Antibody Fv variants against an alcohol dehydrogenase N-terminal domain-containing protein

The surface covered by the binder is a helical stretch of mixed charged and hydrophobic side chains, bordered by loops that carry several acidic residues. It belongs to an alcohol dehydrogenase N-terminal domain-containing protein from a marine metagenome, and the sequence used may be a single domain of that protein. All structures and binding effects here are model predictions, and experiments could show something different.

Target sequence: MEKVAVIHAAFGEEPRTVAFVEVPKGATVNEKLELAFKLTNNIDCGWWENEEVTPMFPDKEGCRSTSVGDMVLVGTEKYVCENVGWEKI

Starting Fv: VH: EVQLVESGGGLVQPGGSLRLSCAASGFTISNADMHWVRQAPGKGLEWVAYINPGTGYTSYADSVKGRFTISADTSKNTAYLQMNSLRAEDTAVYYCARAPIYDSGGRHFSLGDGFDYWGQGTLVTVSS VL: DIQMTQSPSSLSASVGDRVTITCRASQSIMKFLAWYQQKPGKAPKLLIYSANRLQSGVPSRFSGSRSGTDFTLTISSLQPEDFATYYCQQTILLPWTFGQGTKVEIK

Modelled complex:
Amino acid sequence: MEKVAVIHAAFGEEPRTVAFVEVPKGATVNEKLELAFKLTNNIDCGWWENEEVTPMFPDKEGCRSTSVGDMVLVGTEKYVCENVGWEKI
Amino acid sequence: EVQLVESGGGLVQPGGSLRLSCAASGFTISNADMHWVRQAPGKGLEWVAYINPGTGYTSYADSVKGRFTISADTSKNTAYLQMNSLRAEDTAVYYCARAPIYDSGGRHFSLGDGFDYWGQGTLVTVSS
Amino acid sequence: DIQMTQSPSSLSASVGDRVTITCRASQSIMKFLAWYQQKPGKAPKLLIYSANRLQSGVPSRFSGSRSGTDFTLTISSLQPEDFATYYCQQTILLPWTFGQGTKVEIK
Repeated sequence: MEKVAVIHAAFGEEPRTVAFVEVPKGATVNEKLELAFKLTNNIDCGWWENEEVTPMFPDKEGCRSTSVGDMVLVGTEKYVCENVGWEKI
Repeated sequence: EVQLVESGGGLVQPGGSLRLSCAASGFTISNADMHWVRQAPGKGLEWVAYINPGTGYTSYADSVKGRFTISADTSKNTAYLQMNSLRAEDTAVYYCARAPIYDSGGRHFSLGDGFDYWGQGTLVTVSS
Repeated sequence: DIQMTQSPSSLSASVGDRVTITCRASQSIMKFLAWYQQKPGKAPKLLIYSANRLQSGVPSRFSGSRSGTDFTLTISSLQPEDFATYYCQQTILLPWTFGQGTKVEIK
């Protein structure tokens, strides 16, 4: 397993690392990005409750879903979430 | 109503080719991950291929890599599996399937939580 | 590739019995395991996703659980319509491999 960083910067917000997400080392970059996205979305529960996620904020504060315009850092490479797919920046 | 309808199966000689179609309705395939899964007679399920029609990203099982090509035509809401250099071990019922679609974070996406809808399958028989 | 070892390969049970099917992953797959039911001549049907989440429209007698890399499908009270073959599938890494299947026969 390795960790990727989720950075919220959408909606004109100042960039902020909100979580680290565990992903399989054997996953493709796209698989890692999609895993990080879905594990930081409020689908069934507050995403900070997912065991694969290390939130960078106190649980009682909560955090919005990762959205278009937010970013994921995989190793040294940063990707911005698009409507469809991801773009390396 | 979500539906997936496969077509294009049939009897083909070894070394031959077939193109399978998976016509989707009740959702837009560019919002989904589309998969092919096969089942040889009396055997279990085997994952074959995947496409994200929105990004064009694809992946294949080693058993079919280089011989099969998955594609999508979003204007027809249809996924395809082009099968070349067919072998007897490719004989199976071929299913198309989709992963669950979610709308969150300003986009549609699949979580990869398995396959919530399957077609009824199309039989491919590779025999002399 | 991740191997999914499913057991038993078959079982016979009476209506009303509690039935347990297990699936073991060859490496960590976190919670990313699905369970399917397949009846003869039909496509598989998703029962459980994310190890323990019940798919919409699936009866509450079906449940899933996880302990590390060991996963369990439980049918709390077997019904005549539960005669089928059951498959697990990991959904974390492509290829999304299936278990070998468990055939459930109703006496």

Binder residues are marked HC (heavy chain) or LC (light chain), and numbering runs sequentially along each chain instead of following an antibody scheme. In the starting design, CDR-H3 lies across target F37, K38 and N41, with HC R107 forming a salt bridge to target E34. The light chain covers target P24, E31, L35 and L39, while LC R53 and the framework residue LC R66 pair with target D44 and E51, respectively. Each candidate is built from and compared with the best design so far, called the parent.

Candidate 1 carries LC M30F, in CDR-L1, and ranks higher than the starting design. The methionine packs against target M1, P24 and E52. The phenylalanine keeps M1 and E52, leaves P24 and reaches target E22 and E51. Although this patch is acidic, glutamate side chains have nonpolar stems, and a flat, rigid ring plausibly covers them better than a flexible chain does. This candidate becomes the parent.

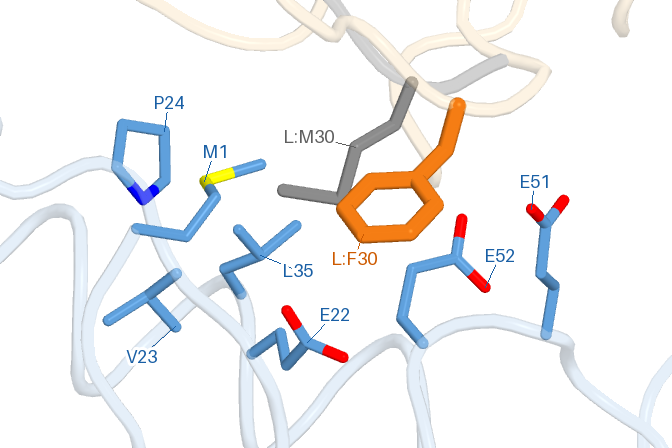
LC M30F is shown near target M1, E22, P24, E51 and E52, with the old side chain gray, the new one orange and target residues blue, as in all close-ups. Dashes in these pictures mark polar contacts in a single prediction; some don't hold up in repeat predictions, and the text doesn't count them.

Candidate 2 combines HC G54H/G105F with LC R53W and ranks far lower. No reliable binding pose emerges, so only the parent's contacts can be interpreted. There, HC G54 in CDR-H2 grazes target V84, LC R53 in CDR-L2 pairs with target D44, and the backbone of HC G105 in CDR-H3 hydrogen-bonds to target N41 and to the backbone of target V68. A phenyl ring may not fit where the main chain comes so close, and tryptophan cannot form the salt bridge, but these effects are not separable. The parent is retained.

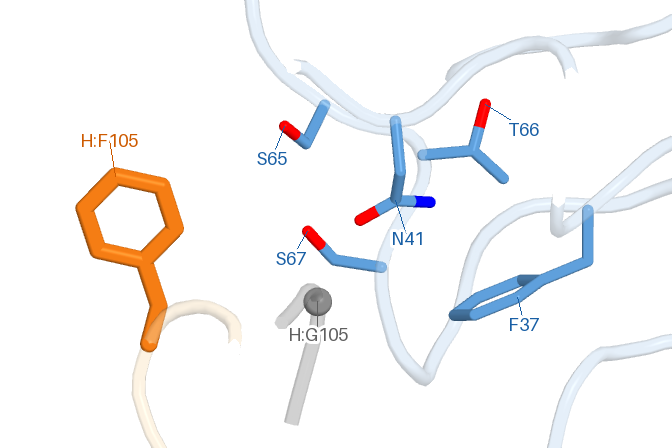
HC G105F is overlaid on the parent's pose beside target F37, N41, S65, T66 and S67.

For candidate 3, HC G106H/S110T with LC L93R, predicted binding is greatly reduced. In CDR-L3, LC R93 trades the leucine's packing on target P24 and A27 for a salt bridge to target E31. In CDR-H3, HC T110 hydrogen-bonds to target E34 in place of the serine's backbone bond to target K38, and HC H106 makes only marginal contact, like the glycine before it. The pose shifts, and despite some new packing elsewhere, HC G105 loses its bond to target V68 and HC F109 leaves target K38. The new polar contacts apparently do not compensate for this rearrangement, and the substitutions are dropped.

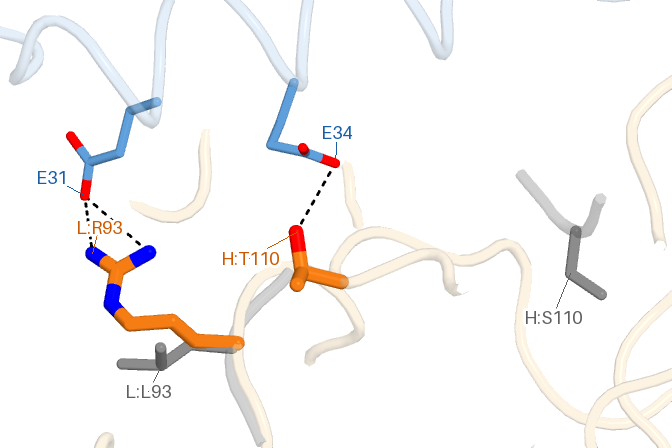
LC L93R and HC S110T appear with target E31 and E34, with the parent overlaid on the candidate's pose.

Candidate 4, LC F30R, ranks worse than the parent. The arginine still packs on target M1, E51 and E52 and adds salt bridges to target E22 and E51, while nearby LC F32 loses contact with target L39. Charge complementarity looks attractive here, but exposed salt bridges often return little once the charges shed their water and a long side chain is immobilized. That may be why the phenylalanine stays.

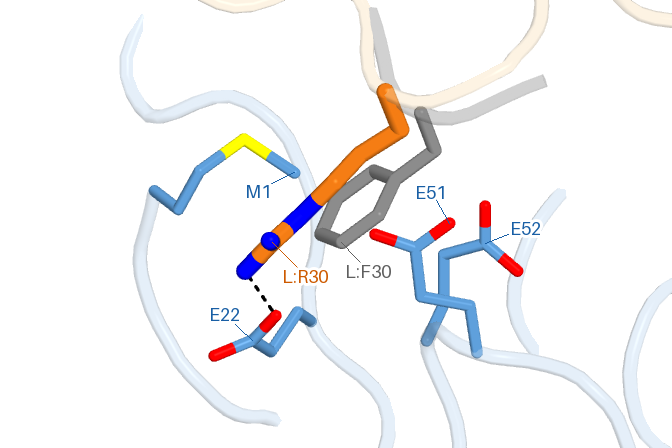
LC F30R is drawn with target M1, E22, E51 and E52.

In candidate 5, HC T55K is predicted to be deleterious. This CDR-H2 position packs on target V84 with either residue, and the lysine adds a salt bridge to target E34. Because HC R107 already pairs with that glutamate, a second positive charge may gain too little to offset its cost. The substitution is not kept.

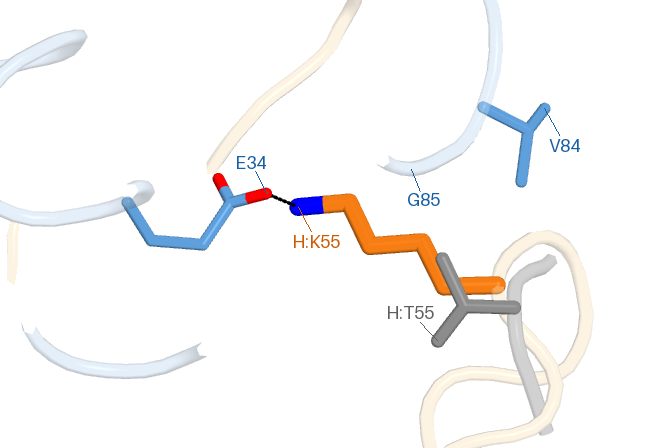
HC T55K is shown beside target E34, V84 and G85.

Candidate 6 introduces HC T55N/I101L/H108R, and predicted binding is improved. HC N55 packs on target V84 as the threonine does, and remains compact and uncharged. Positions 101 and 108 in CDR-H3 have no persistent target contact before or after. Across the interface, target E31 gains packing from LC L93 but loses its packing and backbone hydrogen bond with LC L94. These contacts do not explain the gain, and no single substitution can be credited. All three pass into the new parent.

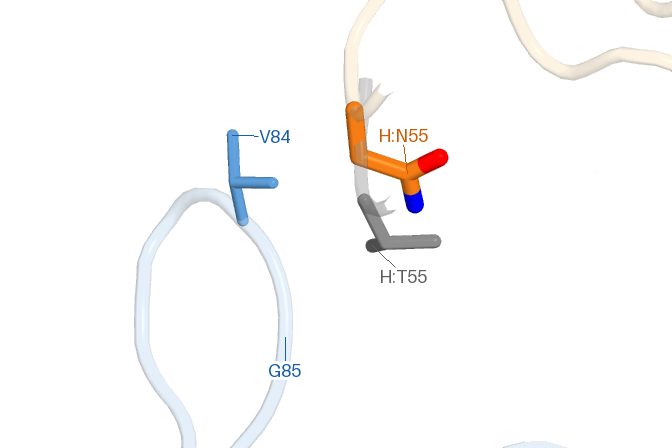
HC T55N is shown beside target V84 and G85.

Candidate 7, LC F32L/R53W/L94T, ranks lower. In CDR-L1, the smaller LC L32 no longer reaches target L39, and LC W53 gives up the salt bridge to target D44 without finding another stable contact. LC T94 hydrogen-bonds to target E31 through both backbone and side chain, where the parent's leucine makes only slight contact. The losses probably outweigh this gain, and the parent is unchanged.

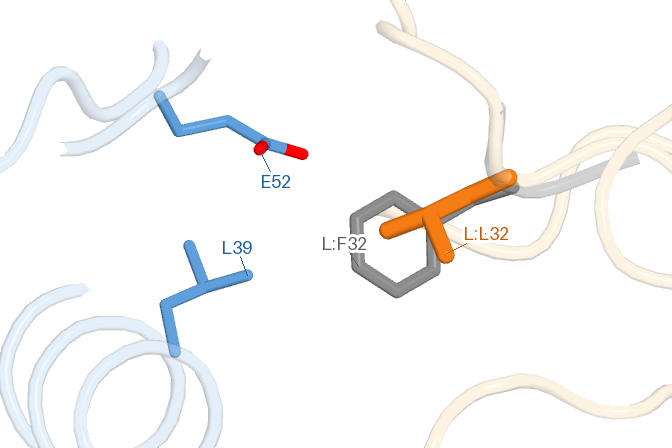
LC F32L is drawn with target L39 and E52.

Candidate 8 joins HC Y57S/D103Y/R107K to LC W96Y and ranks better. Only HC position 107 is in steady contact with the target. The lysine preserves the salt bridge to target E34 and the packing on target F37 and C81, but lacks the arginine's contact with target V68 and its hydrogen bond to the backbone of target E82. Elsewhere, LC F32 gains packing on target L35 and LC L94 regains its backbone bond to target E31. Meanwhile HC Y102 leaves target I43, and the packing of HC S104 and backbone bond of HC G105 to target N41 are lost. Removing an aspartate could help near an acidic surface, but the mixed contact changes identify no clear cause. The whole set is carried forward.

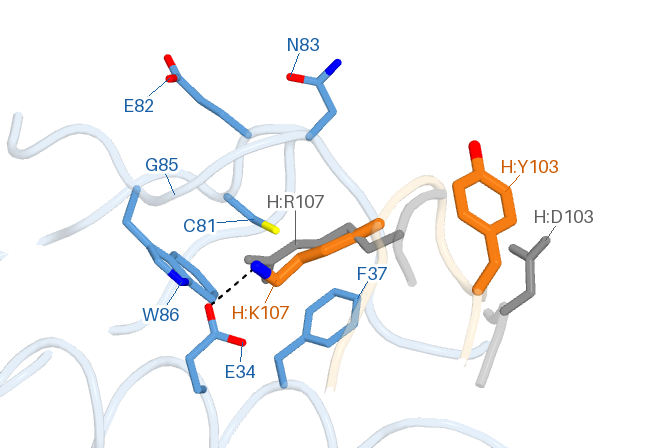
HC R107K and D103Y are shown with nearby target residues, including E34, F37, C81 and E82.

With HC S110K/L111R and LC S28A, candidate 9 has reduced predicted binding. HC K110 loses the backbone hydrogen bond to target K38, and HC R111 loses the packing that the leucine makes on target I43 in this parent, although HC Y102 returns to that residue. Both new positive side chains only brush target K38, where repulsion is plausible. LC position 28 remains peripheral, near target M1. None of these substitutions is adopted.

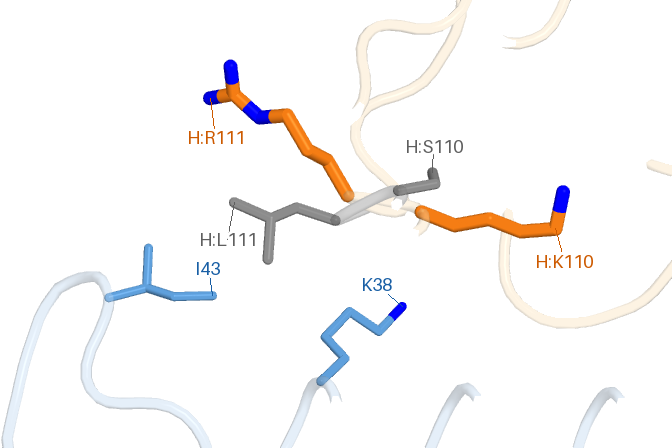
HC L111R and S110K are drawn beside target K38 and I43.

Candidate 10, HC S104Q, is predicted to be neutral. The glutamine keeps this CDR-H3 position's hydrogen bond to target N41 and extends to target S65 and the backbone of target N42. Such bonds may simply replace those made with water, giving little net benefit. The serine is retained.

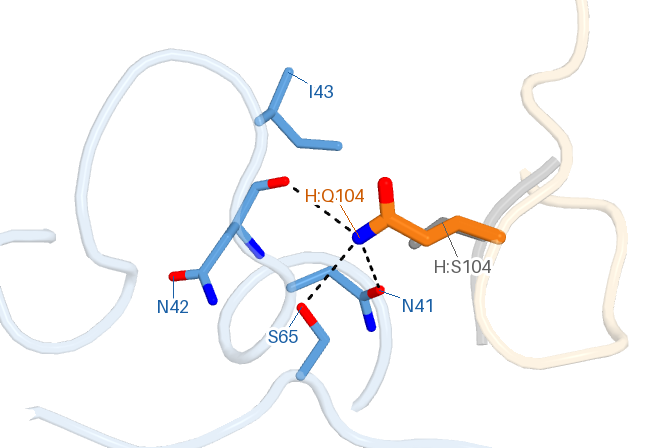
HC S104Q is shown among target N41, N42, I43 and S65.

LC F30Y, in candidate 11, ranks worse. The tyrosine packs on target E51 and E52 and hydrogen-bonds to target E22, but lacks the phenylalanine's contact with target M1. Satisfying the hydroxyl may draw the ring away from its nonpolar partner, so aromatic character alone seems insufficient. The parent stands.

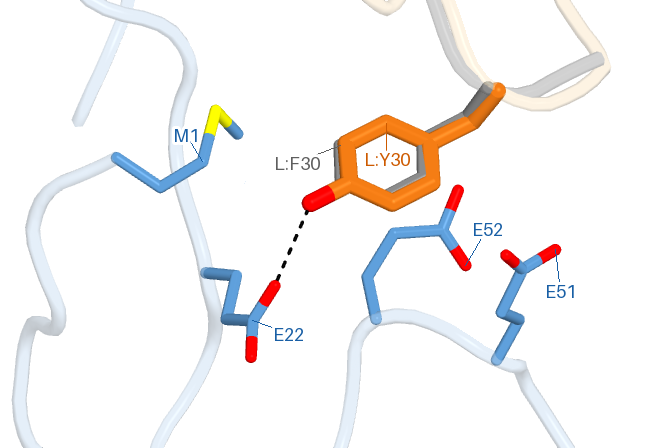
LC F30Y is drawn with target M1, E22, E51 and E52.

Candidate 12 pairs HC L111F with LC F30G/F32M and ranks lower than the parent. HC F111 adds target K38 to its packing on target I43, and LC M32 keeps target L35 while exchanging K38 for L39. LC G30 forfeits all packing on target M1, E51 and E52, leaving a backbone hydrogen bond to E52. HC Y102 and G105 recover their contacts with target I43 and N41, whereas LC L94 loses its bond to target E31. Removal of the ring at LC position 30 is a likely contributor, though it is not isolated, and the set is discarded.

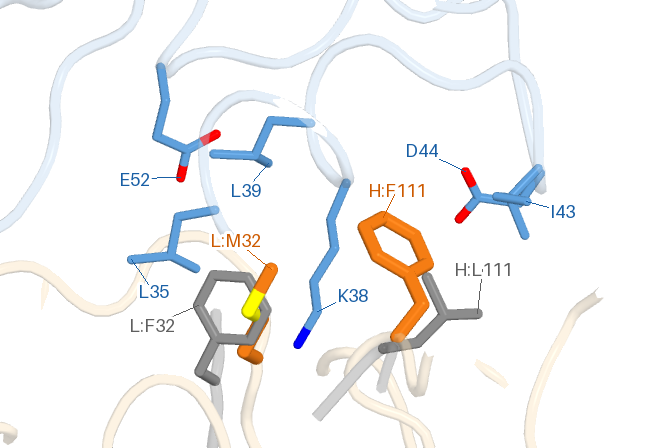
LC F32M and HC L111F are shown with nearby target residues, including L35, K38, L39 and I43.

Candidate 13 makes the reversion LC F30M, which is predicted to be deleterious. The methionine packs only on target E52, without the ring's contacts to target M1 and E51. This agrees with candidate 1 in a different sequence background, and the phenylalanine remains.

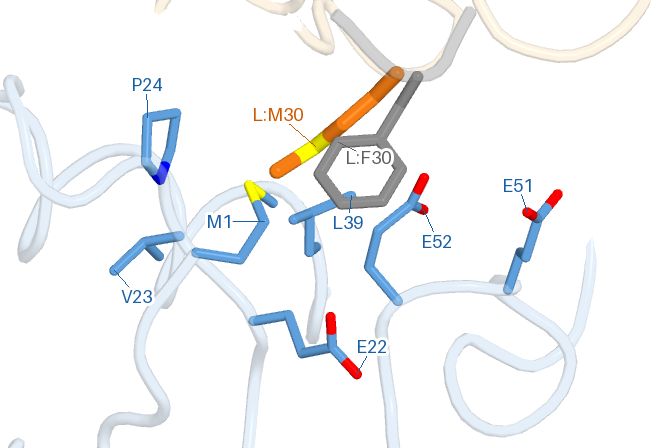
LC F30M appears with surrounding target residues, including M1, E22, E51 and E52.

Predicted binding for candidate 14, LC F30L, is reduced. The leucine retains target M1 and E52 but does not reach target E51. Elsewhere, HC Y102 gains target I43 and LC L94 loses its bond to target E31. The site appears to need the ring's breadth as well as its hydrophobicity, and the parent is kept.

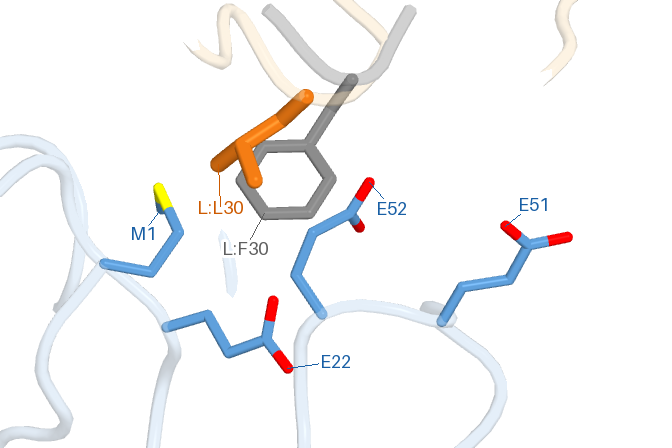
LC F30L is shown beside target M1, E22, E51 and E52.

Candidate 15, HC G105D/G106L/F109Y, ranks much worse, and its pose cannot be predicted with confidence. In the parent, HC G105 bonds to the backbone of target V68, HC G106 grazes target V68 and N83, and HC F109 packs on target F37, K38 and N41. Glycines permit close approach and backbone angles that are unfavorable for other residues, so replacing both may distort CDR-H3. The added hydroxyl at HC position 109 could also contribute. The candidate is set aside.

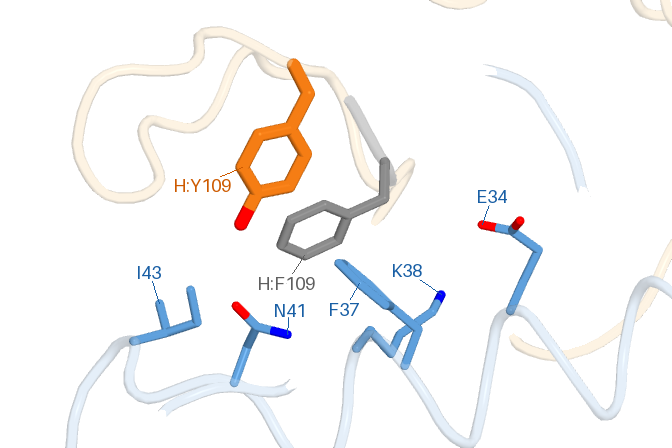
HC F109Y is overlaid on the parent's pose with target E34, F37, K38, N41 and I43.

In candidate 16, HC G105S/S110G with LC I92Y, predicted binding is sharply reduced. The complex again has no dependable pose. The substitutions affect both parental backbone bonds to target V68 and K38, made by HC G105 and S110, and put a larger ring where LC I92 in CDR-L3 fits against target P24 and L35. Like candidates 2 and 15, this one replaces HC G105, which casts suspicion on that change without isolating it. The parent is retained.

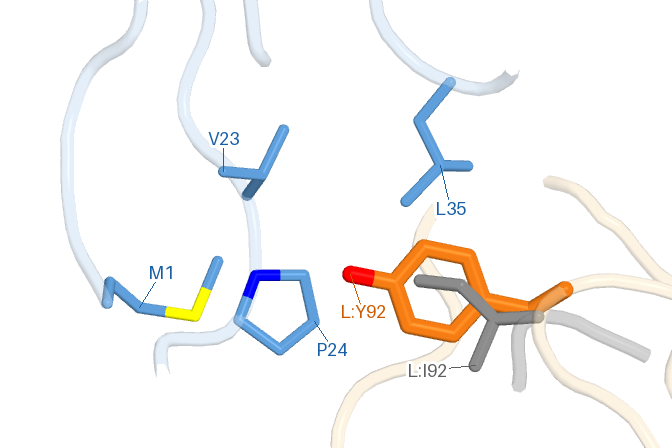
LC I92Y is drawn with target M1, V23, P24 and L35.

Candidate 17 carries HC G106Y/K107L and LC L93F and ranks far lower. HC L107 packs on target F37, V68 and N83 but cannot pair with target E34, and HC Y106 finds no stable contact. The backbone bonds of HC G105 and S110 disappear, as does the packing of HC F109 on target K38. LC F93 adds target L35 to the leucine's contacts, and LC F30 and HC Y102 also gain packing. These gains seem unable to make up for the lost CDR-H3 contacts, and the substitutions are not adopted.

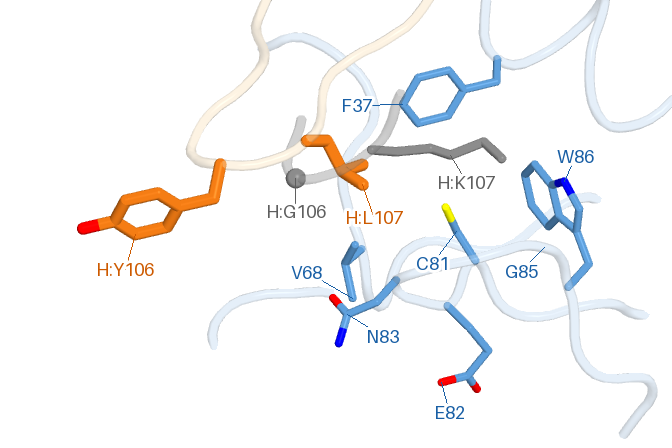
HC K107L and G106Y are shown with nearby target residues, including F37, V68, C81 and N83.

The best design overall is candidate 8, which ranks far higher than the start and has a confidently predicted interface. It carries HC T55N/Y57S/I101L/D103Y/R107K/H108R and LC M30F/W96Y.

Final Fv: VH: EVQLVESGGGLVQPGGSLRLSCAASGFTISNADMHWVRQAPGKGLEWVAYINPGNGSTSYADSVKGRFTISADTSKNTAYLQMNSLRAEDTAVYYCARAPLYYSGGKRFSLGDGFDYWGQGTLVTVSS VL: DIQMTQSPSSLSASVGDRVTITCRASQSIFKFLAWYQQKPGKAPKLLIYSANRLQSGVPSRFSGSRSGTDFTLTISSLQPEDFATYYCQQTILLPYTFGQGTKVEIK

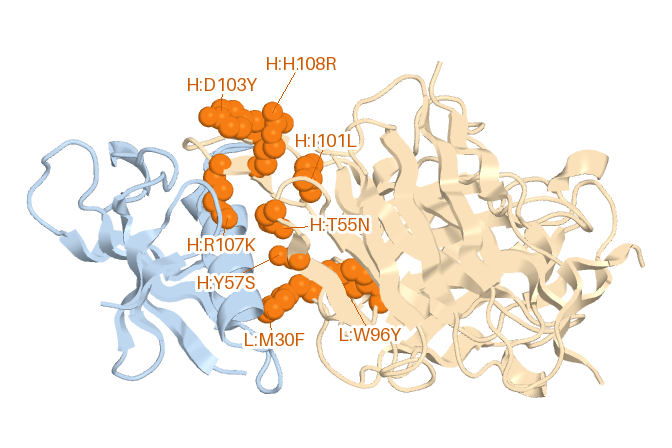
The final complex is shown with the target pale blue, the binder pale orange and side chains that differ from the start as orange spheres.

The predictions favor a binder that combines nonpolar packing with close backbone contact on this target. The best-supported preference is phenylalanine at LC position 30, against target M1, E51 and E52, where methionine, leucine, tyrosine and arginine each rank lower. Around the target's helical stretch, the favored design places phenylalanines at HC 109 and LC 32 and aliphatic side chains at HC 111, LC 92 and LC 93. It keeps glycine at HC 105 and 106, serine at HC 110, and a positive side chain at HC 107 for target E34, with LC R53 and R66 meeting target D44 and E51. These assignments are less certain, since they rest on modelled contacts or combined substitutions. HC 104 accepts either serine or glutamine beside target N41, and HC 55 does better with a compact, uncharged residue than with lysine beside target V84. The predictions argue against replacing the CDR-H3 glycines, crowding target K38 with positive charge, or giving up packing for an extra surface salt bridge or hydrogen bond.